The chemical problem at this site on a PadR family transcriptional regulator was to cover exposed aromatic and aliphatic side chains while accommodating the many carboxylates and the basic groups around them. Burying a charge is costly unless a polar partner replaces the water it loses.

Target sequence: MDDLTGLQRDLLFAVAGQDDPHYLAIKQDLQAYYEKAIYNGHDREFRTRRLFPNLDTLIEKELVERERRGQDMDRYHVTDEGYRVIDERHAWERERVDR

Starting antibody Fv: VH: DVQLQESGPSLVKPSQTLSLTCSVTGDSITYSKWSWIRKFPGNRLEYMGYVYFYGYTNYNPSLKSRISITRDTSKNQYYLDLNSVTTEDTATYYCANYRSGYWGQGTLVTVSA VL: DIVLTQSPATLSVTPGNSVSLSCRASQSVEDSLHWYQQKSHESPRLLIKAASTRLSGIPSRFSGSGSGTDFTLSINSVETEDFGMYFCQQYWGGIYTFGGGTKLEIK

Predicted starting complex, target first:
């Protein structure tokens, strides 16, 4: 869990929430999120250009699986371990923030 | 299995904020996208936007400056705030979850002086 | 935005006959398209997901076909309970969009 960069963590969460987890849907959610960032939103667009290497890292860490469909139609699914990582972060944030 | 129920006022005056609550039972709202959709008179459906965990939201550009969708996972609820309403915002408002395919029953909100 | 055009706007049919409803997308959405039914005073009901996958509990007379830009919902031997509105919805990218709907009514 602590090995993830901020972008990798954001990406893991964006994959978990998708209705149809293809690359473009994931990218669009992160672009919308980074456009709303409080600090200097102009610099956030750069981060979404690097999603494939970070998806590959999540796959290597067994937090995400790739479902091959050919060319650019692959789908990405969070594994049981990926959900465990998400749950640990969500439970921590809920305890601190939602109180 | 999964049930969604909208609640809030049925009448809102122009220039006010329309605020609705969706209460969810039968599943946790933690992981998937939770959506608001509205149906205008004349049967046109409009996807307003969604929220899911970690504050990720995406809004219909036509509503971007007026809409806010938030959630409270401890209550298993999520919310719609639509600012500065006009009579053109009169519609039936639905909460929905695409993963389960279920929609709430809908609530008619009339914007009238 | 991805525009979904449904045709016809209204389809009158005698129960027992079969019909096909069309949904055309302004750009490819692959198979990321849903079909909903909405009867009067009810919430939309998901019939077909991912262009062709009928949900559990949906009668076998409903079927979906197509991919890319051209999609069809078929109802074999329409029953009186099938009358109402039918919507297609894409979830390929960005903000989801709906078609304008087809009203299925008794002839």
């Amino acid at each position: 869990m602590d090995d993830l960069t901020g972008l990798q963590r954001d990406l893991l969460f964006a994959v978990a929430g998708q209705d149809d987890p293809h690359y473009l849907a994931i990218k669009q959610d992160l672009q919308a999120y980074y456009e709303k960032a409080i600090y200097n939103g102009h610099d956030r667009e750069f981060r979404t250009r690097r999603l494939f290497p970070n998806l590959d890292t999540l796959i290597e860490k067994e937090l995400v699986e790739r479902e091959r469909r050919g060319q650019d139609m692959d789908r990405y699914h969070v594994t049981d371990e990926g959900y465990r990582v998400i749950d640990e972060r969500h439970a921590w944030e809920r305890e601190r923030v939602d109180r | 299995d999964v049930q969604l129920q909208e609640s809030g006022p049925s009448l809102v005056k122009p220039s006010q904020t329309l605020s609705l609550t969706c209460s969810v039972t039968g599943d946790s709202i933690t992981y998937s996208k939770w959506s608001w959709i509205r149906k205008f008179p004349g049967n046109r459906l409009e996807y307003m936007g969604y929220v899911y965990f970690y504050g990720y939201t995406n809004y219909n550009p036509s509503l971007k400056s007026r809409i806010s969708i938030t959630r409270d996972t401890s209550k298993n609820q999520y919310y719609l705030d639509l600012n500065s309403v006009t009579t053109e915002d009169t519609a039936t408002y639905y909460c929905a979850n695409y993963r389960s395919g279920y929609w709430g029953q809908g609530t008619l909100v009339t914007v009238s002086a | 935005d991805i525009v979904l055009t449904q045709s016809p706007a209204t389809l009158s049919v005698t129960p027992g006959n079969s019909v096909s409803l069309s949904c055309r997308a302004s750009q490819s959405v692959e198979d990321s398209l849903h079909w909903y039914q909405q009867k009067s005073h009810e919430s939309p009901r998901l019939l077909i997901k991912a262009a062709s996958t009928r949900l559990s509990g949906i009668p076998s007379r409903f079927s979906g076909s197509g991919s890319g830009t051209d999609f069809t919902l078929s109802i074999n031997s329409v029953e009186t309970e099938d009358f109402g509105m039918y919507f297609c919805q894409q979830y390929w990218g960005g903000i989801y969009t709906f078609g304008g709907g087809t009203k299925l009514e008794i002839k």

All structures and binding effects described here came from computational prediction, and none was measured in a laboratory. Binder residues carry HC or LC for the heavy or light chain, numbered sequentially along each; unprefixed residues belong to the target. The baseline was the best design at the time.

For the first mutant, HC Y31S with HC Y52R, predicted binding suffered badly. In CDR-H1, HC Tyr31 had lain against Ile86 and hydrogen-bonded to Asp87; in CDR-H2, HC Tyr52 had covered Gly17 and bonded to Gln18. The mutant could not be placed reliably, and the loss of either ring may have been responsible.

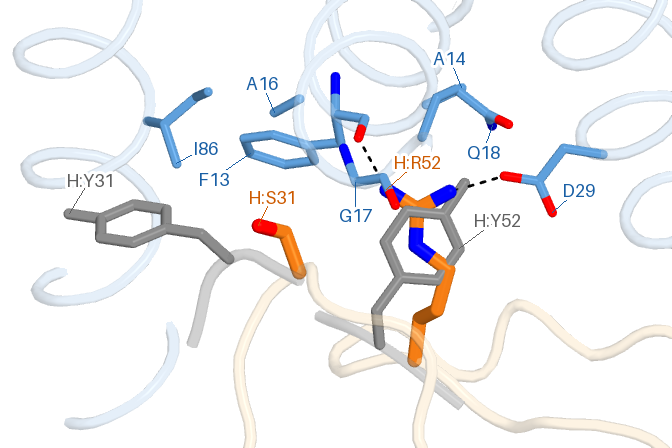
HC Y52R and HC Y31S near Gly17, Gln18 and Ile86, with old side chains gray, new ones orange and target residues blue. Only one of the repeated predictions is pictured each time, with dashes for its possible hydrogen bonds; the description keeps to bonds found in a majority of the models.

When HC K33L, HC T57S, HC N58Y and LC S32L were applied, modelled binding fell steeply. HC Lys33 had formed a salt bridge with Asp29, and LC Ser32 a hydrogen bond with Asp20, while the other two positions were peripheral. No dependable complex emerged, possibly because leucine could satisfy neither carboxylate.

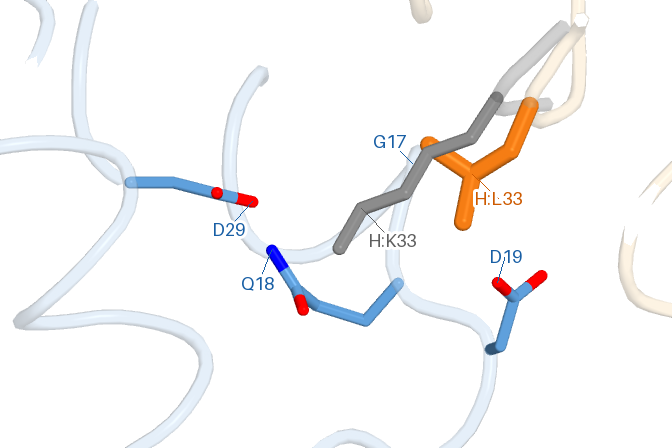
HC K33L, overlaid on the earlier pose, near Gly17, Asp19 and Asp29.

The HC R99K mutant was predicted to associate about as readily as the baseline, and was not kept. In CDR-H3, the arginine had hydrogen-bonded to the Ala16 backbone, whereas lysine only grazed Asp19. That bond seemed dispensable, at least with the positive charge preserved.

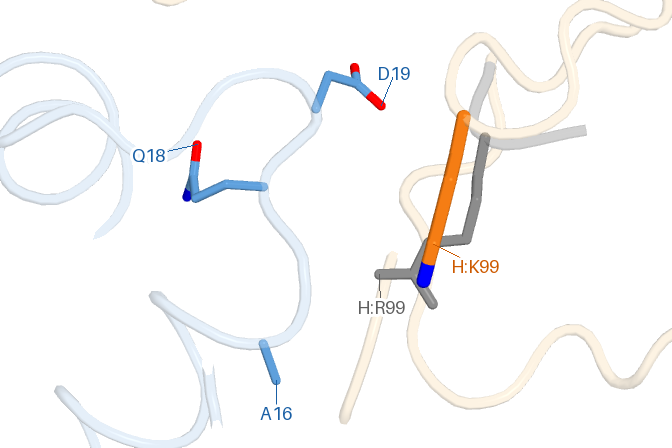
HC R99K beside Ala16, Gln18 and Asp19.

As for HC K33Q with LC Y96N, computed binding suffered greatly. The replacements removed the charge that paired with Asp29 and the CDR-L3 hydroxyl that reached Asp19. The mutant's placement was uncertain, but shorter neutral amides appeared inadequate at one or both positions.

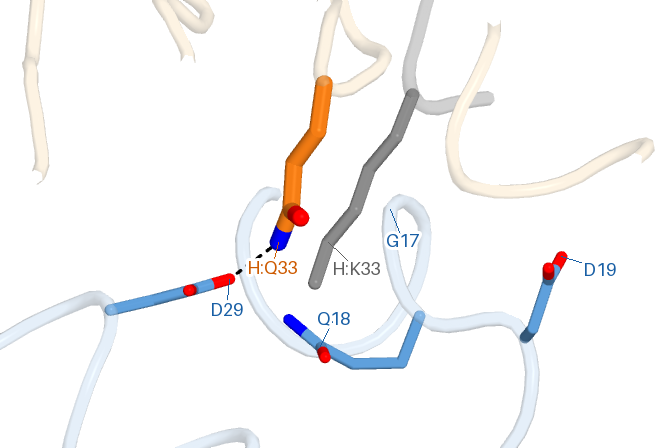
HC K33Q among Gly17, Gln18, Asp19 and Asp29.

With LC W92K applied, predicted binding went down. LC Trp92 in CDR-L3 had rested on His22 and hydrogen-bonded to it through the binder's backbone. Lysine could in principle preserve that bond, so the lost ring or added charge was the likelier cause, though no reliable structure confirmed this.

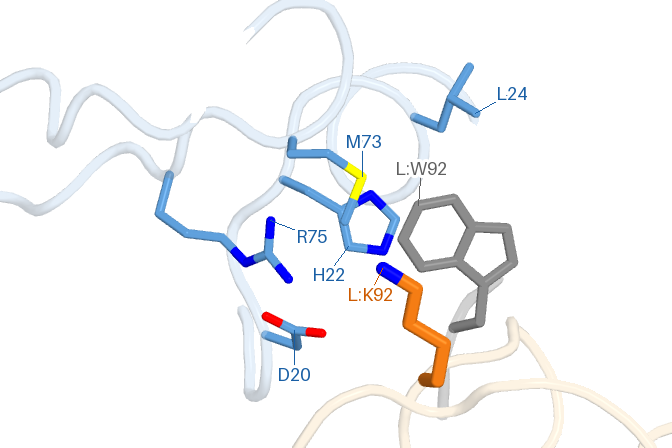
LC W92K near His22, Leu24 and Arg75.

The LC E30L mutant was expected to associate far more readily, and became the baseline. In CDR-L1, the glutamate had touched Met73 and formed a salt bridge with Arg75; leucine held no consistent contact, so its own packing did not explain the gain. However, LC Asp31 no longer sat close to Asp20 and now paired with Arg75, suggesting that a less acidic loop settled with less repulsion.

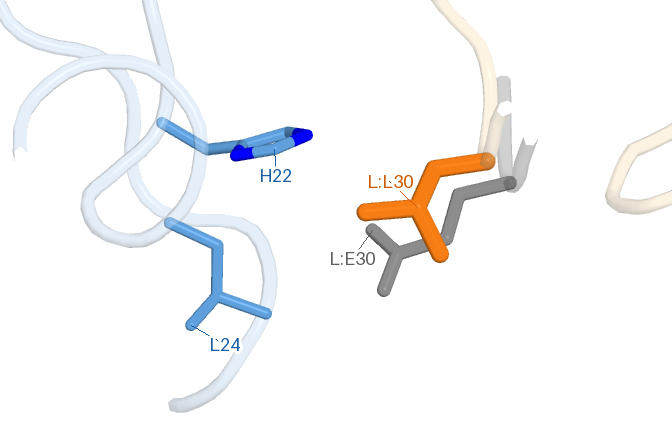
LC E30L near His22 and Leu24, with the old binder overlaid on the new pose.

In the case of HC S32Q, HC K33V, HC Y56W and LC A50V, modelled binding deteriorated sharply. HC Lys33 had paired with Asp29, and HC Tyr56 had leaned on Tyr33 and Lys36; the other two scarcely reached the target. Lost charge pairing or the bulkier ring could explain why no convincing complex formed.

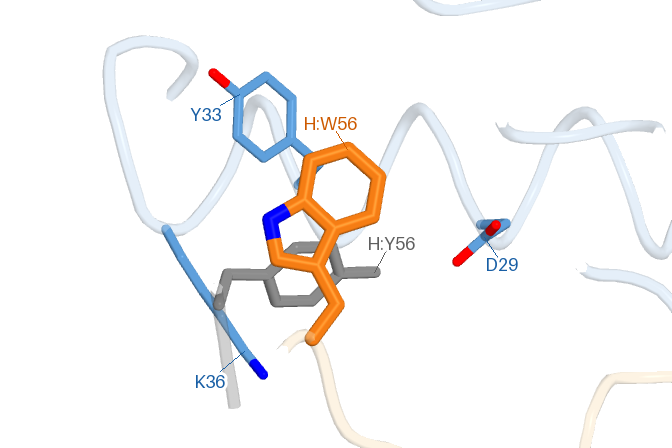
HC Y56W beside Asp29, Tyr33 and Lys36.

When HC F53L, HC Y54L, HC R99M and LC G93T were introduced, predicted binding dropped far below the baseline. The pose shifted: both CDR-H2 leucines still met Phe13 but lost Tyr33, and the bond from HC Tyr54 to Asp10 disappeared. HC Met99 touched Asp19 in place of a bond to Tyr83, while LC Thr93 gained Leu24 packing and a bond to Gln28. These additions apparently could not offset the reduced aromatic coverage.

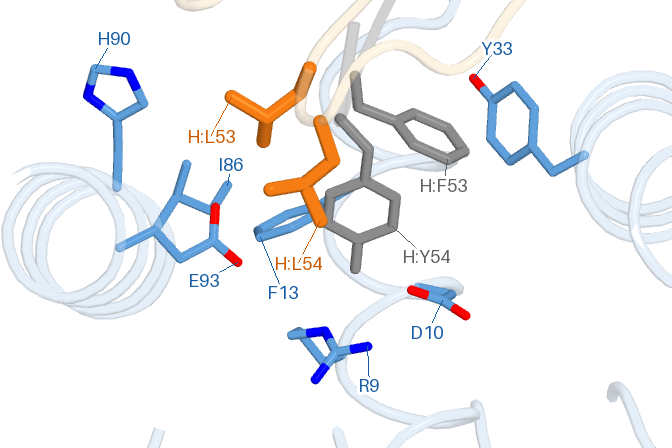
HC Y54L and HC F53L near Asp10, Phe13, Tyr33 and Glu93.

The mutant carrying HC Y52F and LC Y91M was computed to associate more readily, and both replacements were carried forward. HC Phe52 retained Gly17 and Asp29 and added Ala14. LC Met91 lay against Asp19 and Asp20, with its backbone bonded to His22, where tyrosine had made no stable contact. A closer fit at either position may have helped.

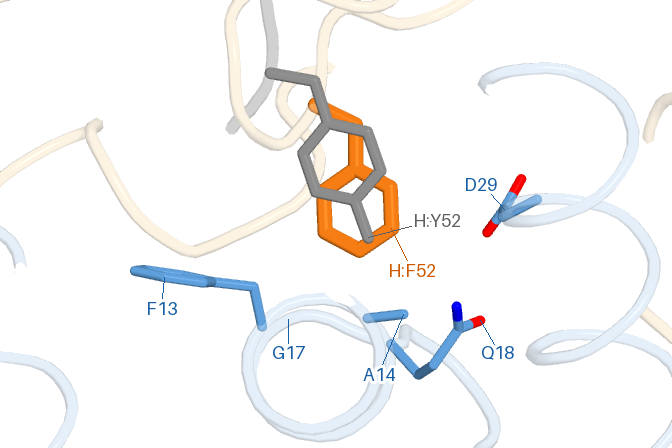
HC Y52F beside Ala14, Gly17 and Asp29.

For HC F53L, LC D31Y, LC M91R and LC Y96W together, expected binding suffered severely. The mutant gave up the HC Phe53 ring against Phe13, Ala14 and Tyr33, the LC Asp31 salt bridges to Arg69 and Arg75, the LC Met91 packing, and the LC Tyr96 hydroxyl at Asp19. Without a trustworthy structure, no single cause stood out.

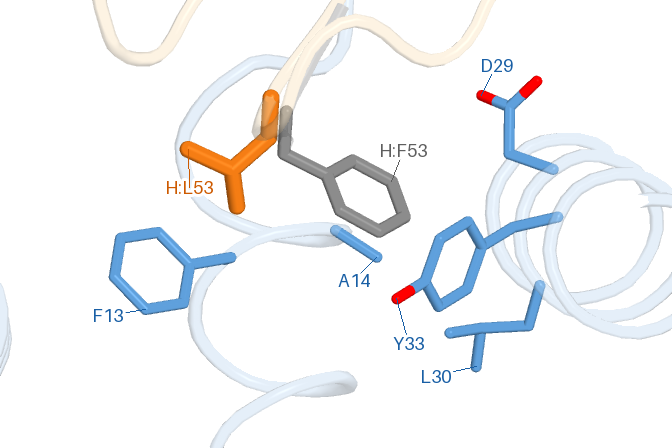
HC F53L, overlaid on the earlier pose, near Phe13, Ala14, Leu30 and Tyr33.

Once HC W34S, HC Y98L, HC R99K and LC W92Y were applied, predicted binding went up, and all four entered the baseline. HC Lys99 exchanged the Tyr83 bond for hydrogen bonds with Asp19 and the Ala16 backbone, while HC Leu98 stayed against Asp19. LC Tyr92 kept Leu24 but released His22 and Tyr23. Neither residue at HC position 34 held a contact, yet HC Tyr31 gained a backbone bond with Gly17, suggesting that the loops had resettled. HC R99K alone had earlier been neutral, so the credit belonged to the combination.

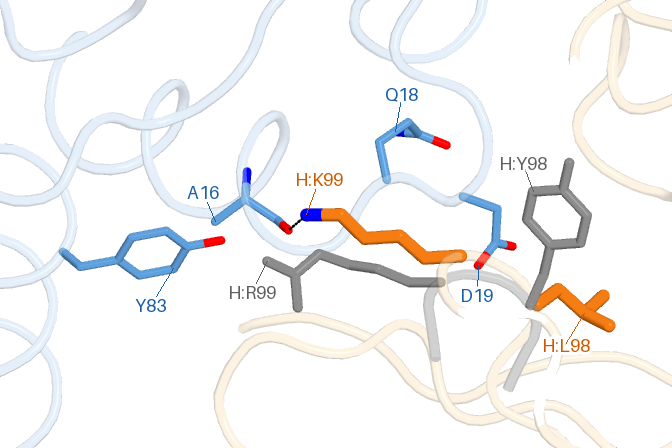
HC R99K and HC Y98L near Ala16, Asp19 and Tyr83.

The mutant with HC T57S and LC S32F was modelled to associate about as readily as the baseline, which stayed unchanged. HC Ser57 preserved the backbone bond to Lys36. LC Phe32 traded the Asp20 hydrogen bond for contact with His22, Met73 and Arg75, plausibly an even exchange.

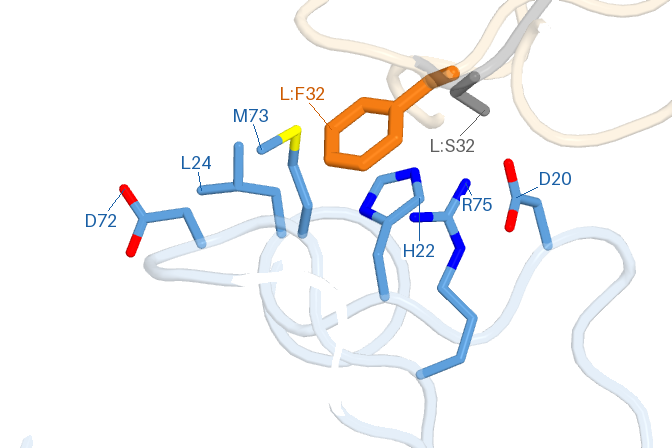
LC S32F among Asp20, His22, Met73 and Arg75.

As for HC F52Y with LC M91Y, computed binding suffered. The restored LC Tyr91 made the same contacts as methionine. HC Tyr52 bonded to the Phe13 and Gly17 backbones but left Ala14 and Asp29, and LC Gly94 lost its bond to Gln28. The hydroxyl may have cost more in fit than it returned, although the two replacements were never separated.

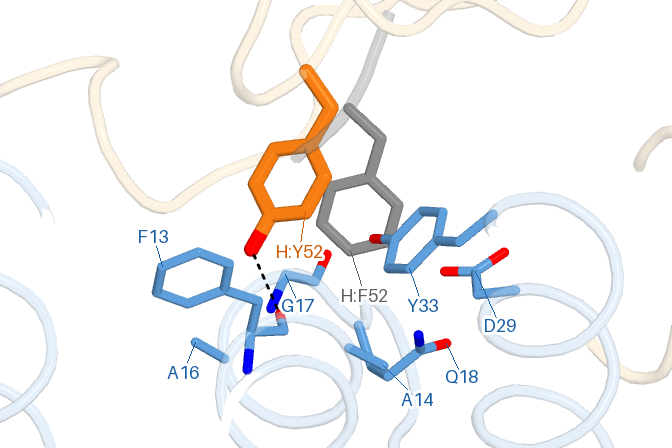
HC F52Y near Phe13, Ala14, Gly17 and Asp29.

With HC F53L, HC T57N, LC S32M and LC Y96F applied, predicted binding fell a long way. HC Leu53 retained only Phe13 from a broad patch, and HC Asn57 lost Lys36. LC Met32 and LC Phe96 touched Asp20 and Asp19, respectively, without the former hydrogen bonds. Thinner packing and unsatisfied carboxylates were both plausible causes.

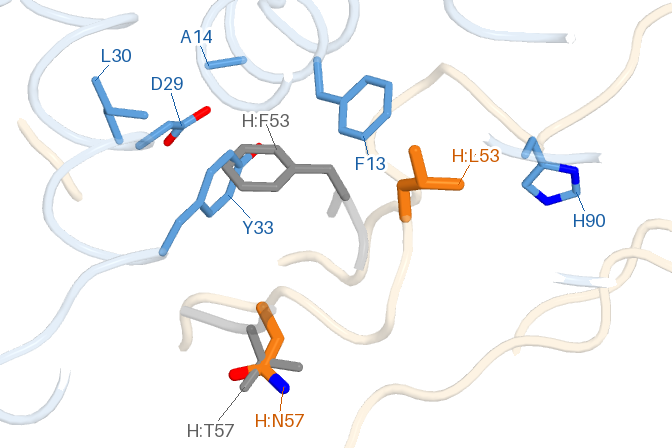
HC F53L and HC T57N with Phe13, Ala14, Leu30 and Tyr33.

The mutant bearing HC T57W and LC G94L was expected to associate about as readily as the baseline, and was not adopted. HC Trp57 lay against Lys36, and LC Leu94 against Gln28 and Asp29, each in place of a backbone hydrogen bond. LC Tyr92 picked up a backbone bond to Gln28, which perhaps helped balance the exchange.

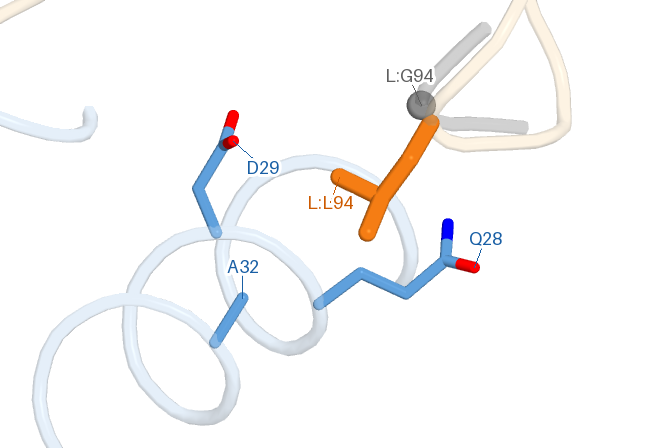
LC G94L beside Gln28, Asp29 and Ala32.

The best design overall was the eleventh mutant, predicted to bind far better than the start, with a confidently modelled interface. It carried HC W34S, HC Y52F, HC Y98L, HC R99K, LC E30L, LC Y91M and LC W92Y.

Final sequence: VH: DVQLQESGPSLVKPSQTLSLTCSVTGDSITYSKSSWIRKFPGNRLEYMGYVFFYGYTNYNPSLKSRISITRDTSKNQYYLDLNSVTTEDTATYYCANLKSGYWGQGTLVTVSA VL: DIVLTQSPATLSVTPGNSVSLSCRASQSVLDSLHWYQQKSHESPRLLIKAASTRLSGIPSRFSGSGSGTDFTLSINSVETEDFGMYFCQQMYGGIYTFGGGTKLEIK

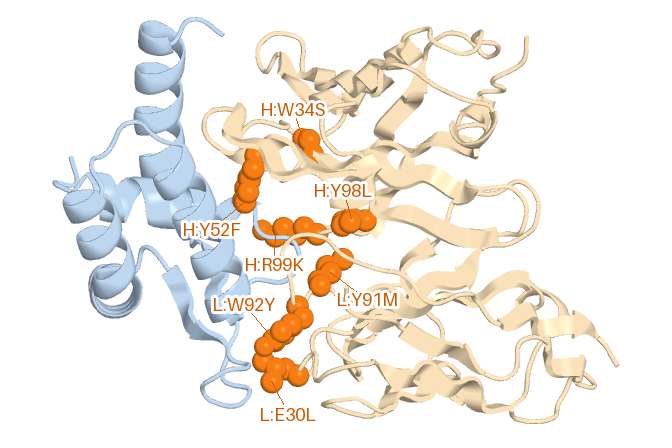
The whole final complex, with the target pale blue, the binder pale orange and side chains differing from the start as orange spheres.

The predictions favored aromatic coverage of the surface around Phe13 and Tyr33, supplied by HC Tyr31, HC Phe52, HC Phe53, HC Tyr54 and HC Tyr56. They also favored partners for the target's charges: HC Lys33 for Asp29, the LC Tyr96 hydroxyl for Asp19, and LC Asp31 for Arg69 and Arg75. Leucine in place of glutamate at LC position 30 gave the only gain traceable to one replacement. An aromatic residue suited LC position 92 better than lysine, while HC position 57 and LC positions 32 and 94 tolerated some larger side chains. The changes to avoid were removing the HC Lys33 charge, shrinking HC Phe53 to leucine and losing the LC Tyr96 hydroxyl: each repeatedly accompanied large predicted losses, though always alongside other replacements.